How does an antibody grip a surface where so much of the chemistry is backbone? Our target, a bacterial dinitrogenase iron-molybdenum cofactor biosynthesis domain-containing protein, presents a site made largely of loops, with glycines alongside hydrophobic side chains and a few charges. Covering such a surface means displacing water from peptide groups as well as from oily ones.

The target sequence is: MRKEKIAVPTNNPGGLAAERSDHFGHCDTYTVVDIVDGVIARTETANNNGHEEGGCLVPVRKLGELGVEAILVGGIGTRPLQGFAEQGIEVFFAPKALFPDAGSAVDGLLPSKFTVSV

We start from this antibody Fv: VH: QVQLVQSGGEVKKPGASVKVSCKASGYTFTGYFISWVRQAPGQGLEWMGWIYTYNGRTNYEQKFQGRVTMTTDTSTGTAYMELRSLTSDDTAVYYCARLYDWLLPVTESDDGDVWGQGTTVTVSS VL: DIQLTQSPDSLAVSLGERATINCKSSQSLSPEDEVLIHLAWYQQKPGQPPKLLIYWASIRASGVPDRFSGSGSGTDFTLTISSLQAEDVAVYYCQQLYDSPLTFGGGTKVDIK

The two are predicted to dock like this:
């Protein structure tokens, strides 16, 4: 059984139908998706209190504490990219132009993570 | 060899429709965006839209919304673009292109973009 | 919609000299100082489909000679050919994939002087 926990920065209220945030760290929520054998098994939201002064690394630490293994961003700067690497969190670029909501962004990742080449 | 092979050129009358095929080979078809781009004689490139081969989701440029339908057949690895209500302004070379992987998960592997050879559609009365 | 304006419309450069092509976006493609910017450069030779040269603003695609380089951020982007070769005669296009529709620039024709 293959399992992964994936975060997507989203606008309120979060969830798979929620619009992607323009910003990885200043989003309203993170939509956290559990994938089991290439299928979405569970979806949760984590409120982002990242409107505070703590900088871009506060959300990095929070997502690490939640056990997130990957994050889907439209863009990211050097500092948070390094922060995710230190937490062992893989960063995937999923442009909003191709993946406007959280569900569509996860669908973009599934073939890459769970498709077996024969 | 990774390639996209398009259907042959067509001559159409105004008001007709055209359906261009784009046959993929040499890679796993699902999980990529196929973009359709046209080029009128002597003009630049014009993005028409894309289709995501994983689930058939589409996104069309507004000027084509309502006139274009993009589909795939995953059993044959073929993408299709149908353009309806043709006018002489639709005379162009139509390309399909697999978007470069840089739009999806960051990897060190280097899959170059792949373009079809182009399909000339001529609309004349 | 994001508009991409290329300049110049055409240029002629002597063999072995530097060619510089600009692409200006109507809005920033890197509003958070992103390390990877969704802007691509294509080369199109007569009678051929376009070919990807540069993606993420600055990364050369596989098999592209190192005389081609891309740079820029925000709204201003540049394609440079450090030493023009005869086979580089083509039309060059930028494309943004930051926001739909995925617009192209108008093209820049490069010829030998």
């Amino acid at each position: 059984m293959r399992k992964e926990k994936i975060a997507v920065p989203t606008n309120n209220p979060g969830g798979l139908a929620a619009e992607r945030s323009d910003h990885f760290g200043h989003c309203d929520t993170y939509t956290v998706v559990d994938i089991v054998d290439g299928v979405i098994a569970r979806t949760e939201t984590a409120n982002n209190n990242g409107h505070e002064e703590g900088g871009c690394l506060v959300p990095v630490r929070k997502l690490g504490e939640l056990g997130v293994e990957a994050i889907l961003v439209g863009g990211i700067g050097t500092r948070p990219l390094q922060g995710f690497a230190e937490q062992g969190i893989e960063v995937f670029f999923a442009p909003k132009a191709l993946f406007p909501d959280a569900g569509s962004a996860v669908d973009g990742l599934l073939p890459s993570k769970f498709t077996v080449s024969v | 060899q990774v390639q996209l092979v398009q259907s042959g050129g067509e001559v159409k009358k105004p008001g007709a429709s055209v359906k261009v095929s784009c046959k993929a080979s040499g890679y796993t078809f699902t999980g990529y965006f196929i973009s359709w781009v046209r080029q009128a004689p002597g003009q630049g490139l014009e993005w028409m839209g894309w289709i995501y081969t994983y689930n058939g989701r589409t996104n069309y440029e507004q000027k084509f919304q309502g006139r274009v339908t993009m589909t795939t057949d995953t059993s044959t690895g073929t993408a299709y673009m149908e353009l309806r209500s043709l006018t002489s302004d639709d005379t162009a070379v139509y390309y399909c292109a697999r978007l470069y992987d840089w739009l999806l998960p960051v990897t060190e592997s280097d899959d170059g973009d792949v373009w079809g050879q182009g399909t000339t559609v001529t609309v004349s009365s | 919609d994001i508009q991409l304006t290329q300049s110049p419309d055409s240029l002629a450069v002597s063999l072995g000299e530097r060619a510089t092509i600009n692409c200006k976006s109507s809005q920033s493609l890197s509003p958070e100082d992103e390390v990877l910017i969704h802007l691509a450069w294509y080369q199109q030779k007569p009678g051929q489909p376009p070919k990807l040269l540069i993606y993420w603003a600055s990364i050369r695609a596989s098999g592209v000679p190192d005389r081609f380089s891309g740079s820029g951020s925000g709204t201003d982007f540049t394609l440079t050919i450090s030493s023009l070769q005869a086979e580089d005669v083509a039309v060059y296009y930028c494309q943004q994939l930051y926001d739909s529709p995925l617009t192209f620039g108008g093209g820049t024709k490069v010829d030998i002087k």

Every structure here is predicted, and every outcome is inferred from those predictions, with nothing measured. H: and L: mark the antibody's heavy and light chains, and residues without a prefix belong to the target. Numbering runs sequentially along each chain. Each design is compared with the working design, the best one so far.

We begin with H:Tyr52 to Glu and H:Arg57 to Gly. The modelled interaction gets much weaker. The tyrosine lay against Phe99 and hydrogen-bonded to the backbone of Asp107 and Gly108, while the arginine bonded to the backbone of Leu98. With both replaced, the model cannot place the antibody reliably, so we stay with the starting sequence.

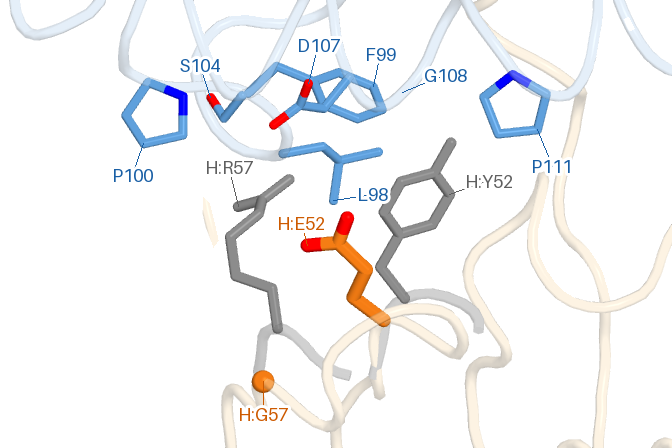
H:Tyr52 to Glu and H:Arg57 to Gly near Leu98, Phe99, Asp107 and Gly108, with old side chains gray, new ones orange and target residues blue. In every panel, a dashed line is a polar contact in that particular model; a bond that most other predictions lack is treated as absent in the text.

Next come L:Val35 to Ile and L:Leu36 to Asn, a pair the calculation favors. L:Ile35 preserves the backbone hydrogen bond to Ile76. Where leucine simply leaned on Phe93, L:Asn36 keeps that contact, meets Gly75 and hydrogen-bonds to the backbone of Gly74 and Ile76. Its amide plausibly suits the exposed peptide groups of this glycine-rich loop, though we cannot separate the two changes. Both carry forward.

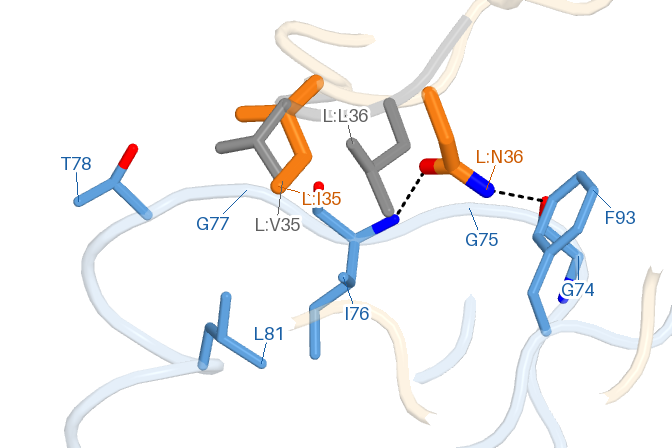
L:Val35 to Ile and L:Leu36 to Asn beside Gly74 through Thr78 and Phe93.

With H:Asp101 to Arg and L:Ser30 to Gly, the antibody is more likely to bind, by the model. Neither old residue had a lasting contact, nor does the glycine, but H:Arg101 rests against Phe93. Nearby, H:Leu104 gains a backbone hydrogen bond to Phe93 and H:Thr107 reaches Leu81, suggesting that the third heavy-chain loop sits better. We keep both changes.

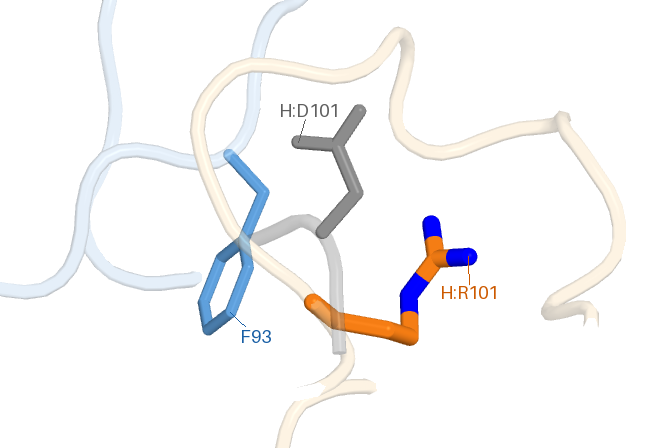
H:Asp101 to Arg beside Phe93, with the old antibody laid onto the new pose.

Now take H:Tyr52 to Asp, L:Glu34 to Asp and L:Tyr98 to Phe. The modelled interaction gets stronger. H:Asp52 gives up the tyrosine's contacts, L:Asp34 stays against Gly75 and Ile76, and L:Phe98 only grazes the target. L:His38 regains a contact with Pro95, but the contacts do not readily explain the gain. All three changes join the working design. Since an acid is tolerated in place of H:Tyr52, suspicion for the earlier setback shifts toward losing H:Arg57.

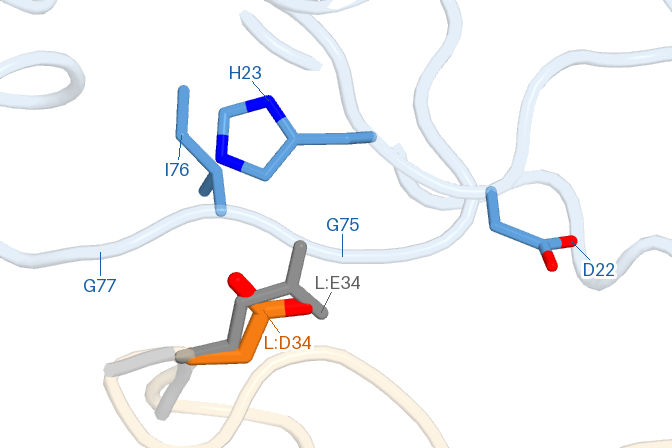
L:Glu34 to Asp with Asp22, His23, Gly75 and Ile76.

Changing H:Tyr54 to Trp and H:Trp102 to Lys leaves the prediction about the same. H:Trp54 finds Pro111, while H:Lys102 gives up the indole's packing against Pro95, Leu98 and Phe99. H:Tyr100 takes over Pro95 and Leu98, perhaps compensating, and H:Leu103 loses its backbone bond to Phe93. Neither change is kept.

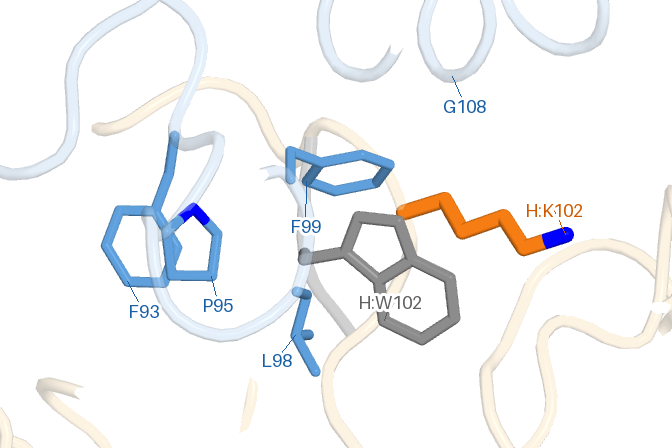
H:Trp102 to Lys near Pro95, Leu98, Phe99 and Gly108.

The design combining H:Leu103 to Phe, L:Asp33 to Tyr and L:Ile35 to Leu is disfavored by the calculation. H:Leu103 nestled against Ala94, Phe99 and Gly108 with its backbone bonded to Phe93. Phenylalanine reaches further, to Ala105 and Leu109, but that bond disappears, perhaps because the ring displaces the loop. L:Tyr33 only brushes the target, and L:Leu35 keeps the isoleucine's contacts. The working design stands.

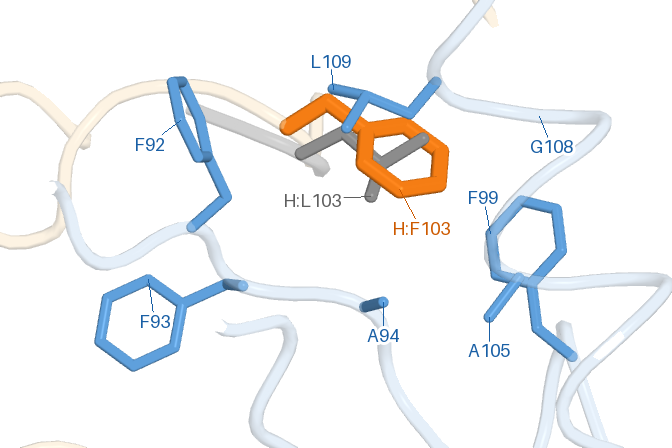
H:Leu103 to Phe among Phe93, Ala94, Phe99, Ala105 and Leu109.

Then we have H:Tyr54 to Arg, H:Leu103 to Phe and L:Ser100 to Glu, and the modelled interaction weakens. Here the Phe93 backbone bond survives, H:Arg54 bonds to the backbone of Asp107, and L:Glu100 settles against Ala97. These contacts do not explain the loss, although the phenylalanine is a suspect shared with the previous design. We set these changes aside.

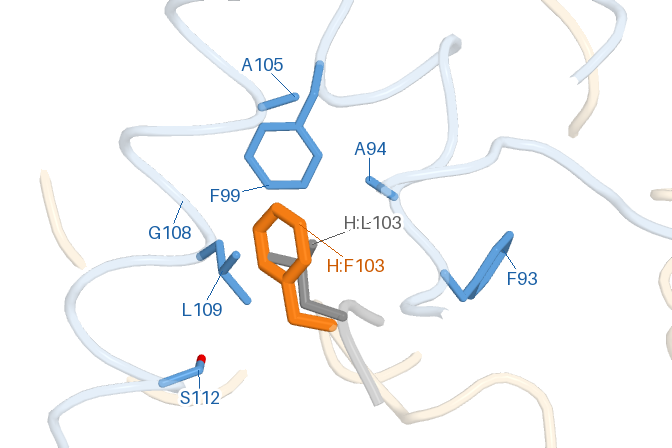
H:Leu103 to Phe with Phe93, Ala94, Phe99, Gly108 and Leu109.

For H:Thr28 to Ser and H:Val106 to Ile, the calculation shows no real preference. Neither threonine nor serine engages the target. H:Ile106 does what valine did, touching Leu81, Val91 and Phe93 and pairing with the backbone of Val91, so its extra carbon appears to add little. We keep neither.

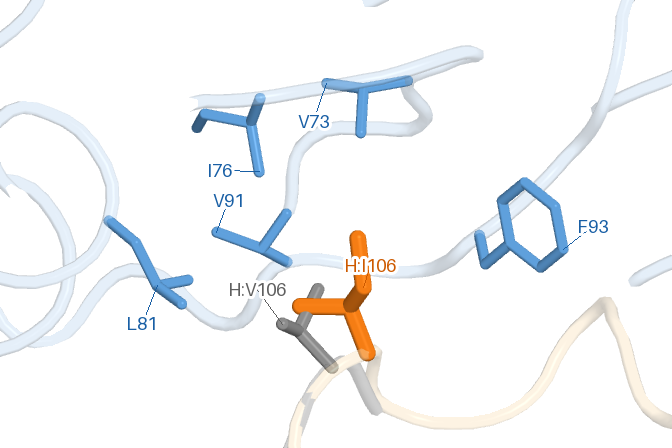
H:Val106 to Ile beside Leu81, Val91 and Phe93.

H:Trp102 to Tyr with L:Phe98 to Tyr is about as likely to bind as the working design, by the model. The smaller ring of H:Tyr102 holds Phe99 but releases Pro95 and Leu98, while L:Tyr98 gains a hydrogen bond to Asp22. The effects may cancel, or both may be small. Nothing carries forward.

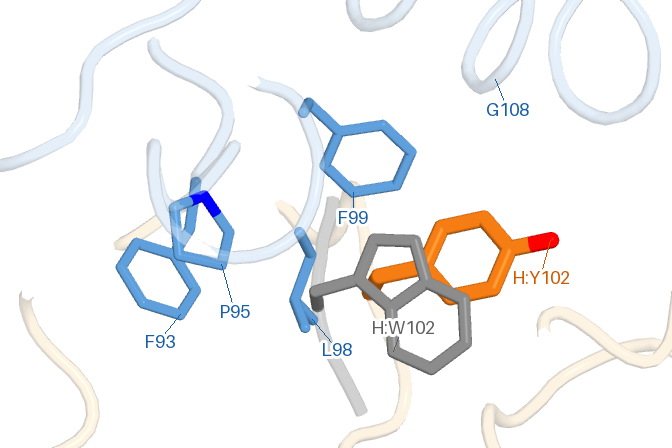
H:Trp102 to Tyr near Pro95, Leu98 and Phe99.

Consider H:Leu103 to Lys and L:Asp34 to His. The calculation disfavors them. The lysine abandons the leucine's contacts, including the backbone bond, and lies against Phe114 instead. A charged tip is probably a poor match for the hydrophobic patch that leucine covered. L:His34 retains Gly75 and Ile76 and adds His23. We drop both changes.

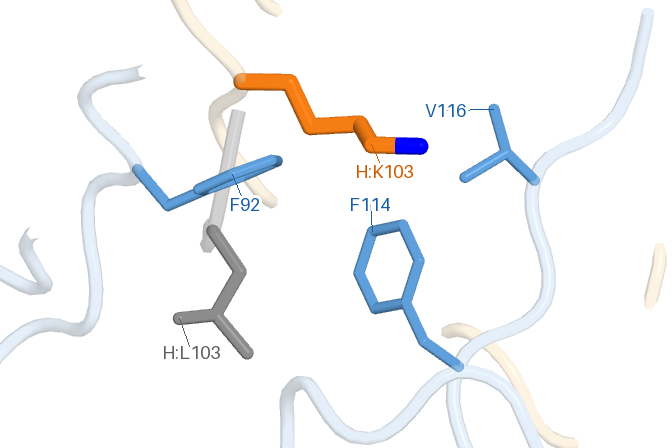
H:Leu103 to Lys near Phe92, Phe114 and Val116, with the old antibody laid onto the new pose.

Pairing H:Leu103 to Phe with L:Asp34 to Leu makes binding less likely, by the model. Again the ring reaches Ala105 and Leu109 while the Phe93 backbone bond is lost. L:Leu34 keeps Ile76 but loses Gly75, and L:Pro31 comes away from His23. Either chain could be responsible, and the working design is unchanged.

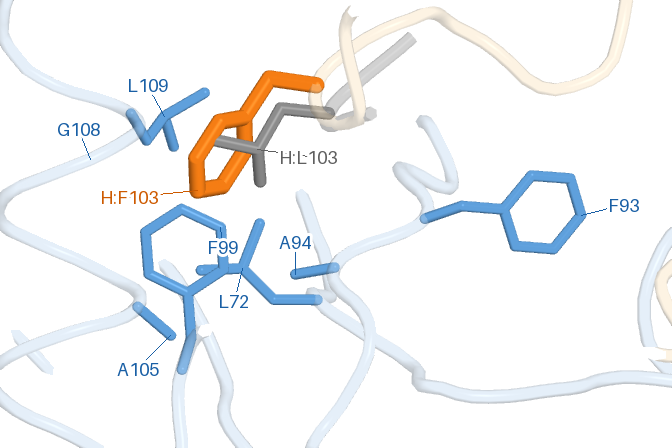
H:Leu103 to Phe alongside Phe93, Phe99, Ala105 and Leu109.

With H:Leu103 to Val and L:Asn36 to Leu, the modelled interaction gets weaker. Valine still covers the hydrophobic patch but lacks the backbone bond to Phe93. L:Leu36 touches Phe93, yet has no amide to offer Gly74 and Ile76. That fits our earlier reading of the asparagine without isolating it. Both changes are discarded.

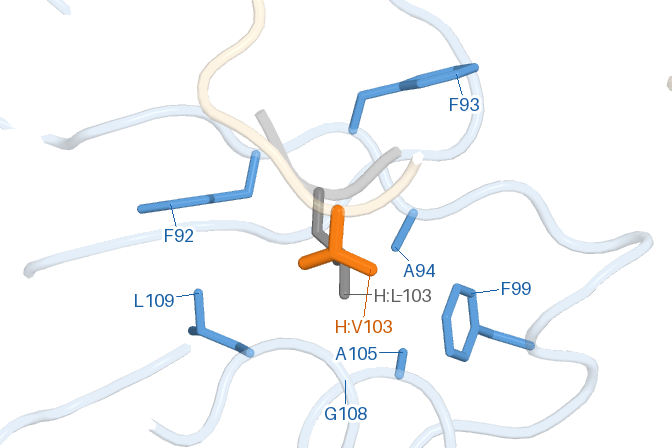
H:Leu103 to Val among Phe93, Ala94, Phe99 and Leu109.

Next are H:Thr28 to Leu and L:Asp99 to Asn, and the modelled interaction holds about level. H:Leu28 makes no lasting contact, and L:Asn99 skims Lys96 and Ala97 much as aspartate skimmed Ala97. Such glancing contacts probably count for little, and we retain neither change.

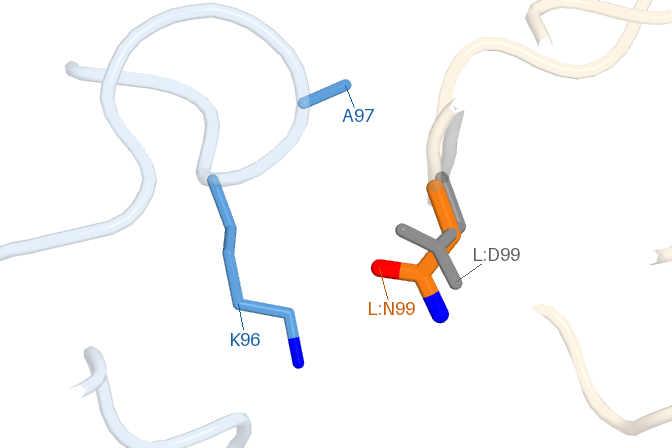
L:Asp99 to Asn beside Lys96 and Ala97.

The combination of H:Tyr54 to Trp and H:Trp102 to Asp is favored by the calculation. H:Trp54 lies against Pro111, while H:Asp102 surrenders the indole's packing and merely brushes Phe93. Elsewhere, H:Trp50 gains a hydrogen bond to the backbone of Ala97, and L:Phe98 and L:Asp99 close onto Lys96. H:Trp54 brought no gain alongside H:Lys102, so the short, acidic H:Asp102 may help the surrounding loops settle. Both changes enter the working design.

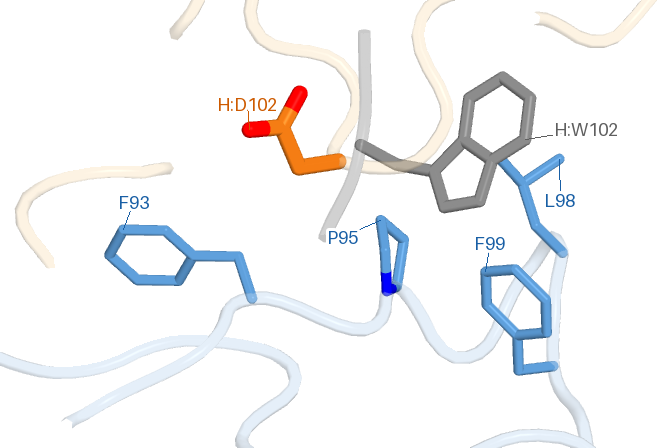
H:Trp102 to Asp with Phe93, Pro95, Leu98 and Phe99.

H:Trp54 to Tyr together with L:Ser100 to Thr makes little difference to the calculation. Tyrosine now reaches Pro111 as tryptophan does, suggesting that either ring will serve. L:Thr100 sits more closely on Ala97 without evident benefit. We stay with the working design.

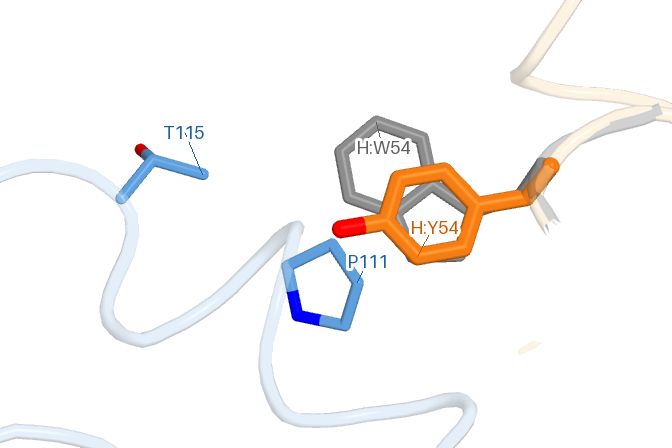
H:Trp54 to Tyr near Pro111 and Thr115.

After H:Arg57 to Ile and H:Asp102 to Asn, the antibody is less likely to bind, by the model. Isoleucine's side chain cannot donate the arginine's hydrogen bond to the Leu98 backbone, and the Phe99 contact goes too. H:Asn102, like the aspartate, only grazes the target. Losing the arginine seems the likelier cause, and neither change is kept.

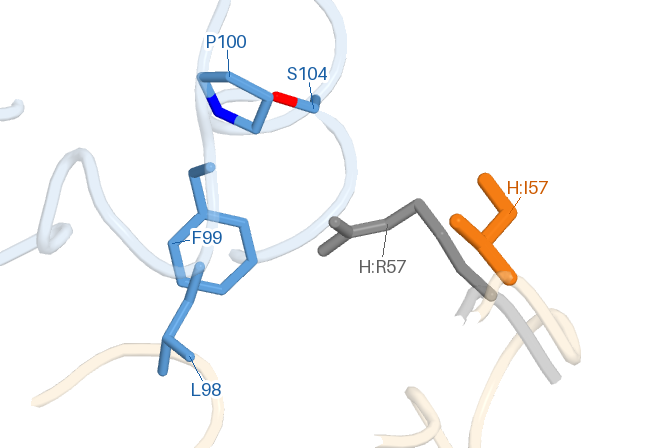
H:Arg57 to Ile beside Leu98, Phe99, Pro100 and Ser104.

The best design overall is therefore the one that brought in H:Trp54 and H:Asp102. Its interface is confidently predicted, and its modelled interaction is much stronger than at the start.

Its sequence is: VH: QVQLVQSGGEVKKPGASVKVSCKASGYTFTGYFISWVRQAPGQGLEWMGWIDTWNGRTNYEQKFQGRVTMTTDTSTGTAYMELRSLTSDDTAVYYCARLYRDLLPVTESDDGDVWGQGTTVTVSS VL: DIQLTQSPDSLAVSLGERATINCKSSQSLGPEDDINIHLAWYQQKPGQPPKLLIYWASIRASGVPDRFSGSGSGTDFTLTISSLQAEDVAVYYCQQLFDSPLTFGGGTKVDIK

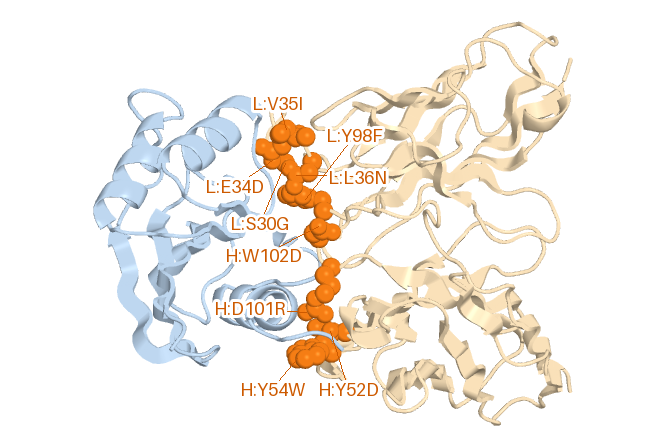
The whole final complex, with the target pale blue, the antibody pale orange and side chains that differ from the start as orange spheres.

So what does this target want? The predictions favor hydrogen-bond partners for its exposed backbone, surrounded by hydrophobic packing. Along Gly74 to Ile76, that means the amide of L:Asn36, the imidazole of L:His38, the backbone of L:Ile35 and a short polar residue, L:Asp34. Around Ala97 to Phe99, it means the long donor H:Arg57 and the aromatics H:Phe33 and H:Trp50. Further rings cover the rest, with L:Trp56 on Phe93 and H:Trp54 on Pro111.

In the third heavy-chain loop, the calculation favors designs with H:Arg101, H:Asp102 and H:Leu103, although that loop is not among the final model's main contacts. Every design replacing H:Leu103, H:Arg57 or L:Asn36 is disfavored, always in company with other changes. The predictions thus counsel keeping that leucine, preserving the donors that reach the target's backbone, and avoiding bulk added merely to touch more surface.